# Fitting an antibody to the B5 domain of a phenylalanine–tRNA ligase

A lone tyrosine sits in a loop beside a patch of leucines and a helix studded with charges. Together they form a site on our target, the B5 domain of the phenylalanine–tRNA ligase beta subunit from Rhodopirellula baltica.

Target sequence: PARETVLLRPKRVAALLGLEIETAELDKILRSLGCEVSAFADGLQCVPPSWRHDLTREVDLIEEVARIHGYDQIPE

Starting antibody Fv: VH: QVQLQESGPGLVKPSQTLSLTCSFSGFSLSTKGMGIGWIRQPSGKGLEWLAHINWKDDKFYNPSLKSRLTISKDTSKNQVSLKITSVTAADTAVYFCARLVYPALLANSWGQGTLVTVSS VL: DIQMTQSTSSLSASVGDRVTITCRASQSILRFLNWYQQKPGKAVKLLIYWASRLRSGVPSRFSGSGSGTDYTLTISSLQQEDFATYFCQQFQFQRMTFGQGTKLEIK

Structure prediction before any mutation:
């Protein structure tokens, strides 16, 4: 399908998650998901891989960032 | 092991200030991503979030109760305190503290709760 | 403020039944939702986080789903230890709102 571009804003990530994550780390995480990533204004412009039909909105990317950043290691 | 224990007065007269303490162990409130929240449950009713405080000392309050609530922490004692001013019978409830984990505010460890009754 | 509604306050079912508990938000919460179990005399237990993610140690018969305003917790084959009250909780903007709870009673 056509490649969709999704903007990820570090300030929006921090507002929703309550955690500040550096732009370099966000870039690293998004690329680890197979995204094409470039700088754009105050954030990252992200093209998700074609098989990730679930990644269409900024909040979808924020959920994946939270998971990769450390959510899988929730303390007991 | 993460453990949390609430302590409070048991009985409080109307118009007084209710003071609650959450004593915890097994984690540090200075650790990034950690918080302590207060949730109450009136008898036979649901859970109502009151406030939480996080590792950065940011404080968040239930908007409907904010003018009456004060939350604070003492990291040297592993304690979090909540004060509720001008109590009425509507404040009678079991009060819980819980460890919250960011980003989802997961209340993944709860105390057993302490009953507070507001009565003349 | 976001209101969370669990329209069913009490529900009866038999061991082995498939049970679905629903939770509706007053506005879209974008899957920022957790589910908890409360039993008399026991600490409240986190079951599901971020709408659909199962906490480690929770039996696989529990699952969560939903998006936007409508969310469900499903127990695929009810066990005797599953009678409890279940609460949903939203967490947008570092605030918490709980649903009223759904008490699940075993016939």
């Amino acid at each position: 399908p056509a490649r969709e571009t999704v903007l990820l804003r570090p300030k929006r990530v921090a507002a929703l998650l309550g955690l500040e994550i550096e732009t370099a780390e966000l870039d690293k995480i998004l690329r680890s998901l197979g995204c094409e990533v470039s700088a754009f204004a105050d954030g990252l412009q992200c093209v998700p891989p074609s098989w990730r039909h679930d990644l269409t909105r900024e909040v979808d990317l924020i959920e994946e960032v939270a998971r990769i950043h450390g959510y899988d290691q929730i303390p007991e | 092991q993460v453990q949390l224990q609430e302590s409070g007065p048991g009985l409080v007269k109307p118009s007084q200030t209710l003071s609650l303490t959450c004593s915890f162990s097994g984690f540090s409130l200075s650790t990034k991503g950690m918080g302590i929240g207060w949730i109450r449950q009136p008898s036979g009713k649901g859970l109502e979030w009151l406030a939480h405080i996080n590792w950065k000392d940011d404080k968040f309050y239930n908007p409907s109760l904010k003018s009456r609530l004060t939350i604070s922490k003492d990291t040297s004692k592993n304690q979090v305190s909540l004060k509720i001013t001008s109590v009425t019978a509507a404040d009678t409830a079991v009060y819980f503290c819980a460890r919250l984990v960011y980003p989802a505010l997961l209340a993944n460890s709860w105390g057993q709760g302490t009953l507070v009754t507001v009565s003349s | 403020d976001i209101q969370m509604t669990q329209s069913t306050s009490s529900l009866s079912a038999s061991v082995g039944d498939r049970v679905t508990i629903t939770c509706r938000a007053s506005q879209s919460i974008l899957r920022f939702l957790n589910w908890y179990q409360q039993k008399p005399g026991k600490a409240v237990k986190l079951l599901i986080y971020w709408a659909s993610r199962l906490r480690s140690g929770v039996p696989s018969r529990f699952s969560g789903s939903g998006s936007g305003t409508d969310y469900t917790l499903t127990i695929s084959s009810l066990q005797q230890e599953d009678f409890a009250t279940y609460f949903c909780q939203q967490f947008q903007f570092q605030r918490m709102t709980f649903g009223q709870g759904t008490k699940l009673e075993i016939k």

Every structure and binding outcome here is computed rather than measured. Binder residues are marked heavy or light, and all others belong to the target. Numbering runs sequentially along each chain and follows no antibody scheme. Each design is compared with the working design, the best so far.

## The light chain and the charged helix

Gain, loss or no change from light W50D in CDR-L2?

A predicted loss. The tryptophan lies against E63 and A66, while the variant cannot be placed with confidence. In this setting, a small acid probably gives up useful packing and may repel E63.

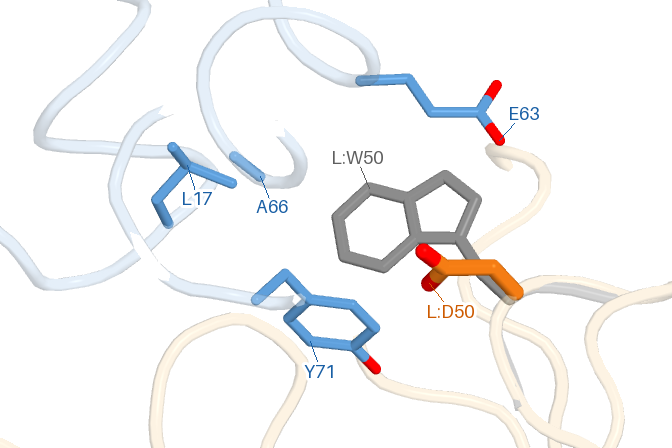
Light W50D, overlaid on the earlier pose, with the old side chain gray, the new one orange and target L17, E63, A66 and Y71 blue. The close-ups each come from a single predicted structure, whose polar contacts are dashed; the text follows the consensus of the predictions, so the two can differ.

With heavy G33A + heavy Y102F + light F32L, would the binder hold on more firmly?

No, less firmly, by prediction. Beforehand, heavy G33 grazes L19, heavy Y102 rests on G18 and light F32 on L16. No reliable pose emerges afterwards, so the added methyl, lost hydroxyl and lost ring all remain suspects.

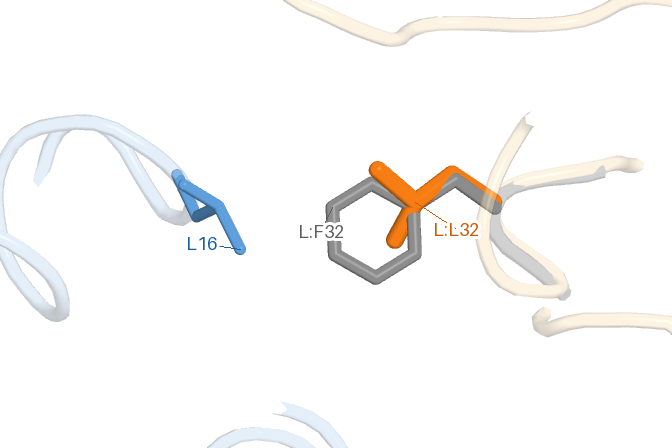
Light F32L, overlaid on the earlier pose, with target L16.

Would you expect heavy V101L + light R31D + light R55H to destabilise the complex?

Yes, it is likely destabilised. Originally heavy V101 meets P75, light R31 forms a salt bridge with E63, and light R55 brushes E76. Reversing the charge opposite E63 is a plausible cause, but the changes come together and the new pose is uncertain.

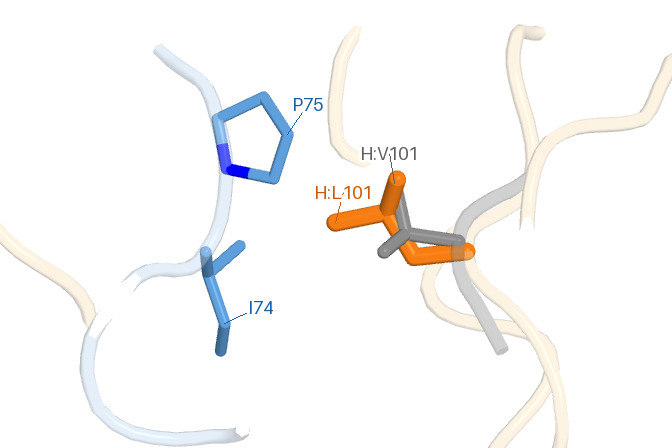
Heavy V101L, overlaid on the earlier pose, with target I74 and P75.

If light I29F in CDR-L1 were the only difference, would binding remain the same?

Yes, roughly, in the model. The isoleucine has no steady contact, and the ring only skims E63. Elsewhere heavy A104 gains a backbone hydrogen bond to L17 while light Q94 loses its bond to A15; such shifts may cancel. The start remains the working design.

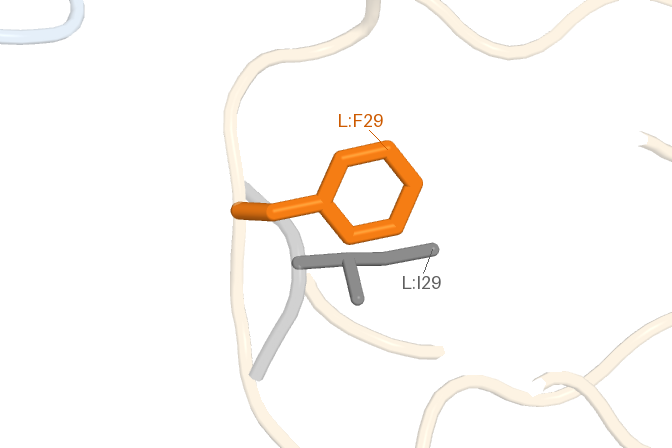
Light I29F, with no target residue close enough to draw.

## CDR-L3 and the leucine patch

Gain, loss or no change from heavy I36V + heavy D58N + light Q94N?

Essentially no predicted change, so none is kept. Neither heavy position steadily touches the target. The shorter light N94 loses the hydrogen bond to A15's backbone, perhaps offset by a new salt bridge between heavy K56 and E20.

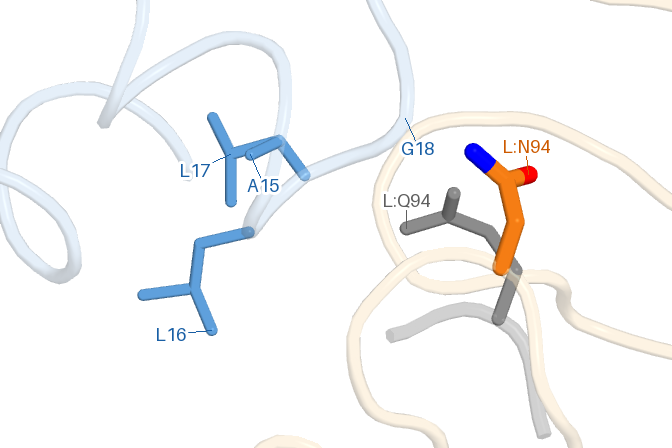
Light Q94N with target A15, L16, L17 and G18.

Would light F91W + light F93W + light Q94N give a firmer hold?

Yes, a firmer hold is predicted, and this becomes the working design. Light W91 reaches L17, where phenylalanine had no steady contact. Light W93 extends its position's contact from L16 to R12 and A15, and adds a backbone hydrogen bond with L16. Light N94 again gives up the A15 bond. Larger rings plausibly cover this nonpolar helix end better, although no change is isolated.

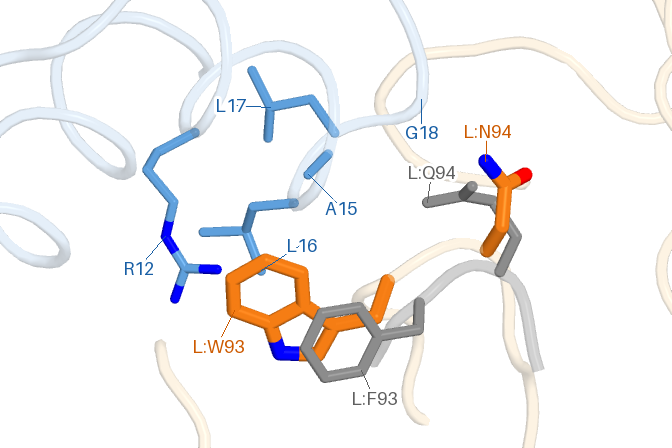
Light F93W + light Q94N with target R12, A15, L16, L17 and G18.

Would you expect heavy G35A + light R55K + light Q92G to destabilise the complex?

No, it is likely stabilised, and all three carry forward. The first two positions have no steady target contact before or after. Light Q92 leans on L16, which glycine scarcely reaches. The contacts do not explain this gain.

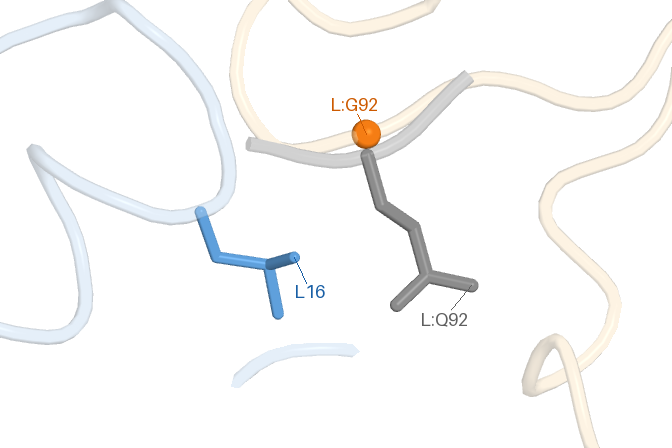
Light Q92G with target L16.

## Around the L19 and Y71 loops

If light R53H in CDR-L2 were the only difference, would binding remain the same?

Yes, computed binding is about level, and arginine stays. Histidine keeps the Y71 contact and settles against R67, replacing a close approach of positive charges. Relieving that apparent repulsion brings no clear benefit.

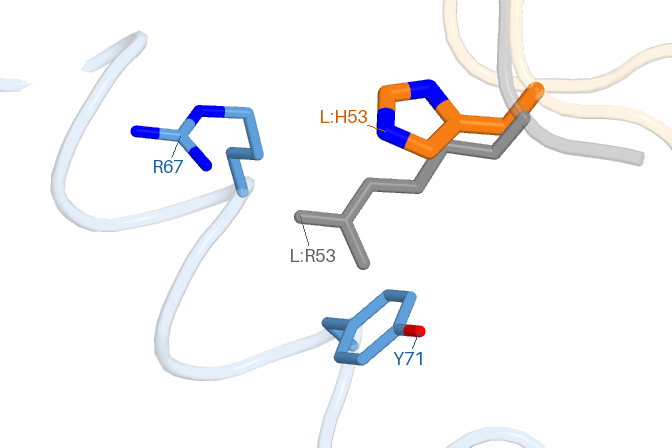
Light R53H with target R67 and Y71.

Gain, loss or no change from heavy D58K + heavy Y102N + light W93G?

A large predicted loss, with no dependable pose. Heavy D58 has no steady contact to lose, but heavy Y102 covers G18 and L19, and light W93 covers R12, A15 and L16. Removing both rings probably strips away much of the packing, though their shares cannot be separated.

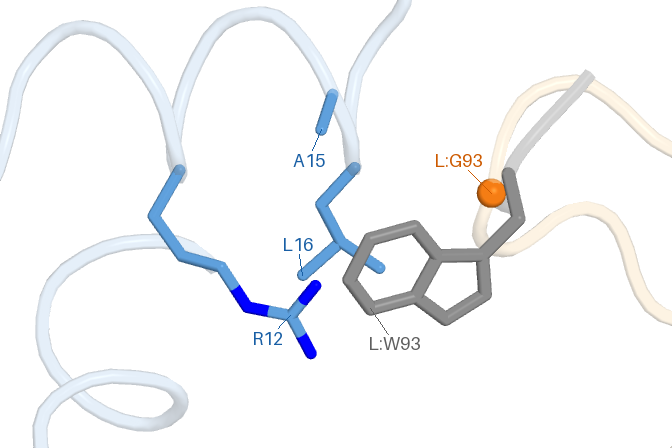
Light W93G with target R12, A15 and L16.

With heavy P103I in CDR-H3, would the binder grip more firmly?

No, far less firmly, according to the model. Proline sits against L17 and L19, whereas isoleucine meets G70 and Q73 instead. Both are nonpolar, which suggests that proline's compact shape or backbone constraint holds the loop on the leucines.

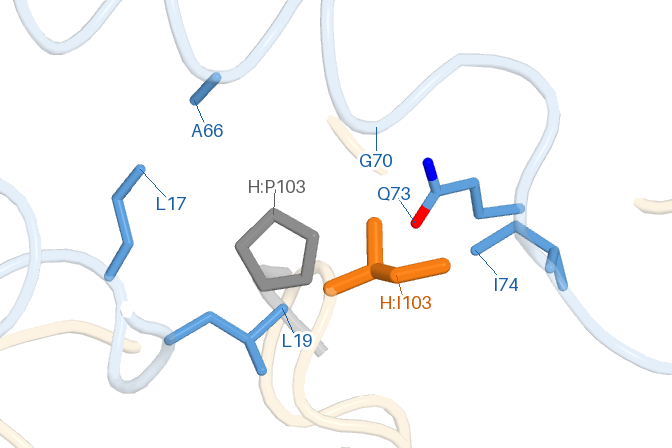
Heavy P103I with target residues including L17, L19, G70 and Q73.

Would you expect heavy Y102P, next door, to destabilise the complex?

Yes, it is likely destabilised severely. Proline retains L19 but loses G18, while heavy W55 leaves L19 and heavy P103 leaves L17. New polar contacts with E20 and the L17 backbone apparently cannot repay the lost packing.

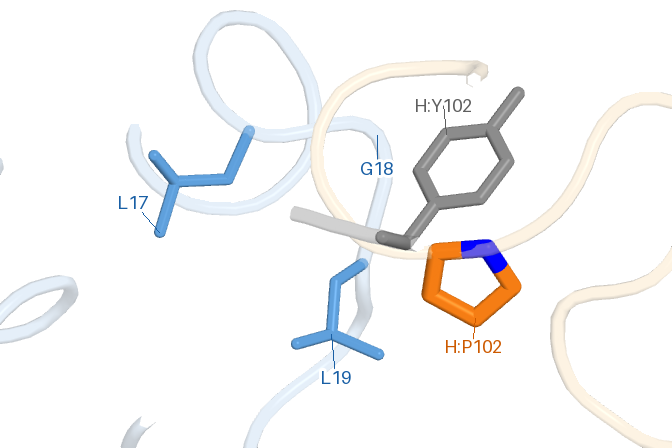
Heavy Y102P with target L17, G18 and L19.

## The flanks of the site

If heavy K32Y in CDR-H1 were the only difference, would binding remain the same?

No, it is predicted to decrease, so lysine stays. Both side chains lie against L19, and the variant even gains a salt bridge from heavy K56 to E20. The contacts leave this loss unexplained.

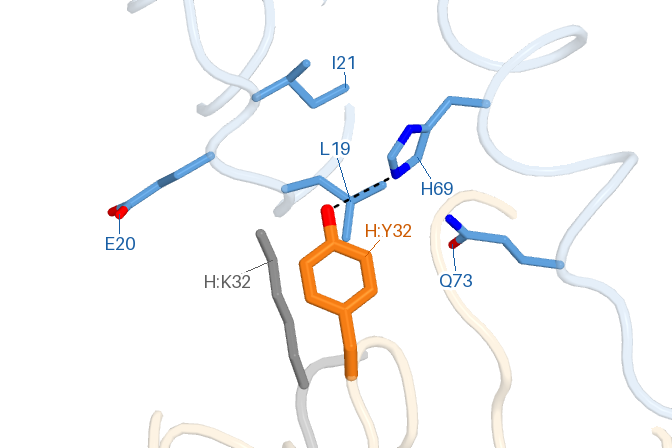
Heavy K32Y with target L19, E20, I21, H69 and Q73.

Gain, loss or no change from light L30D in CDR-L1?

No appreciable change is predicted, and leucine stays. Leucine contacts V59 and E63; aspartate keeps V59 and forms a salt bridge with R57, but also approaches D60. Attraction and repulsion may balance on this mixed surface.

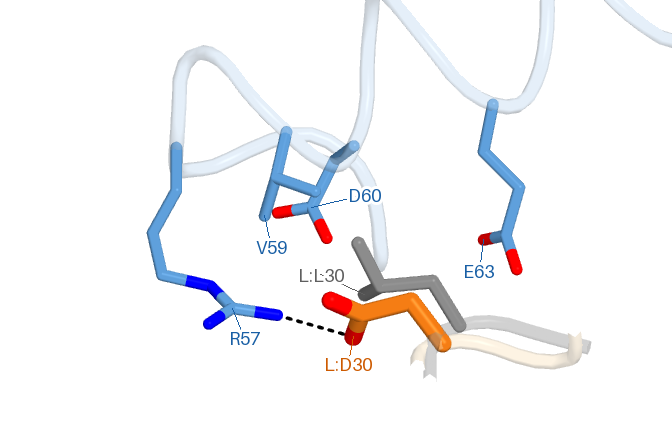
Light L30D with target R57, V59, D60 and E63.

## CDR-H3 and CDR-L2

Would heavy L106I make the binder hold on more firmly?

No, the modelled hold is about as firm as before, and the working design stands. Either isomer rests on I74, which seems tolerant of the branching. Added polar contacts, heavy K56 with E20 and light R53 with Y71, make no evident difference.

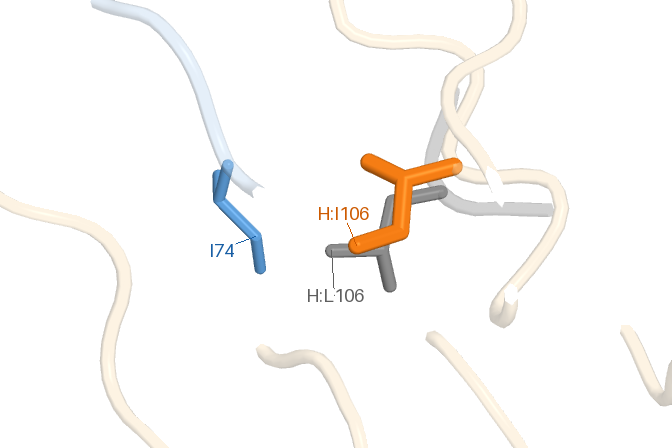
Heavy L106I with target I74.

Would you expect heavy A104G to destabilise the complex?

No, it is likely stabilised, and glycine joins the working design. Neither residue makes steady target contact here, but neighbouring heavy P103 shifts from L17 to G70, and heavy K56 pairs with E20. That pair also appears in designs that do not improve, so extra backbone freedom may be the better explanation.

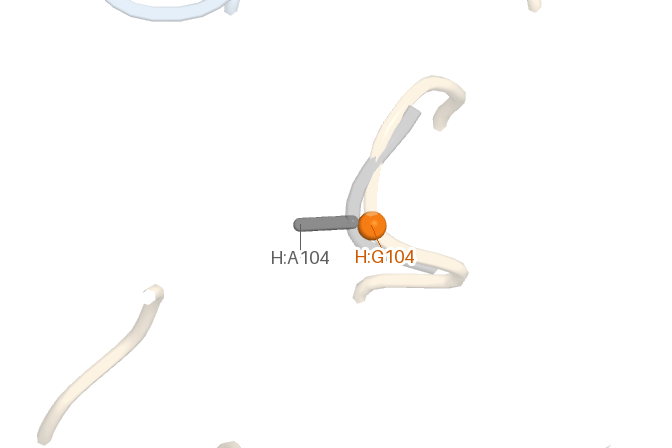
Heavy A104G, with no target residue close enough to draw.

If light W50D were the only difference from the present working design, would binding remain the same?

No, it is predicted to increase, and the change is kept. The tryptophan now rests only on A66, without its original E63 contact. Aspartate instead lies against Y71 and hydrogen bonds to it, while heavy P103 regains L17. Heavy R99 loses a bond to E76's backbone, and light R53 leaves Y71. The same change hurt the starting design, so the intervening changes have probably made the ring dispensable and Y71 reachable.

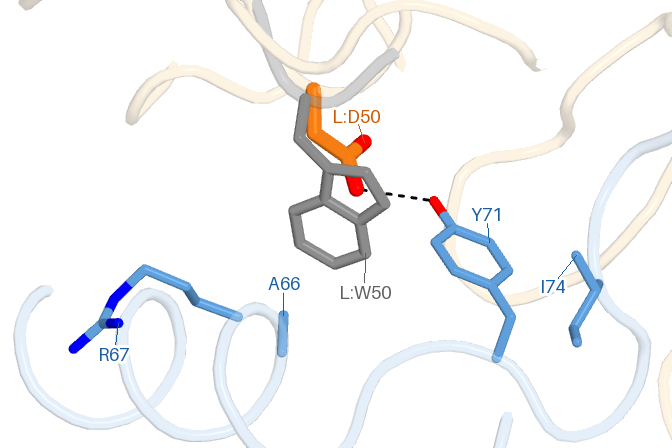
Light W50D with target A66, R67, Y71 and I74.

Gain, loss or no change from heavy Y102R?

A large predicted loss, so tyrosine stays. Arginine still touches G18 and adds a hydrogen bond to its backbone, but loses L19. As with proline, only part of the footprint survives, suggesting that a flat ring spanning both residues suits this loop.

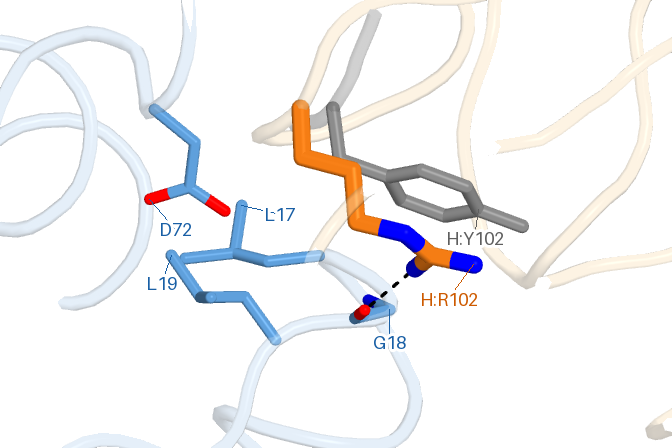
Heavy Y102R with target L17, G18, L19 and D72.

## The whole interface

The best design carries heavy G35A + A104G and light W50D + R55K + F91W + Q92G + F93W + Q94N. It is predicted to bind far better than the start, with moderate confidence in the modelled interface.

Final sequence: VH: QVQLQESGPGLVKPSQTLSLTCSFSGFSLSTKGMAIGWIRQPSGKGLEWLAHINWKDDKFYNPSLKSRLTISKDTSKNQVSLKITSVTAADTAVYFCARLVYPGLLANSWGQGTLVTVSS VL: DIQMTQSTSSLSASVGDRVTITCRASQSILRFLNWYQQKPGKAVKLLIYDASRLKSGVPSRFSGSGSGTDYTLTISSLQQEDFATYFCQQWGWNRMTFGQGTKLEIK

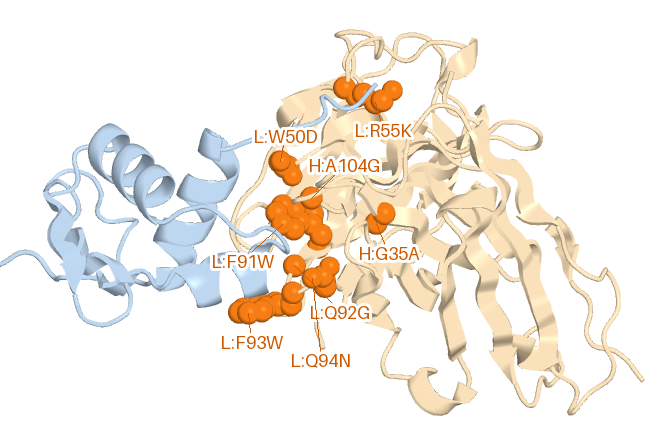
The final complex, with the target pale blue, the binder pale orange and side chains that differ from the start as orange spheres.

What does this target want from a binder? The predictions favor broad rings over its leucine patch: light W93 on R12, A15 and L16, light W91 on L17, light F32 on L16 and L17, and heavy Y102 across G18 and L19. In CDR-H3 they favor rigid heavy P103 followed by flexible heavy G104. Around Y71 they favor hydrogen bonds from light D50 and the heavy G104 backbone, with packing from heavy L106 and light Y49.

Light positions 30 and 53 and heavy 106 appear more forgiving. The predictions argue against trading the heavy Y102 ring for a polar contact, replacing heavy P103 with a branched side chain, or putting tyrosine at heavy 32. They also caution against judging a change outside its setting: aspartate at light 50 is favored only after the neighbouring loops have changed.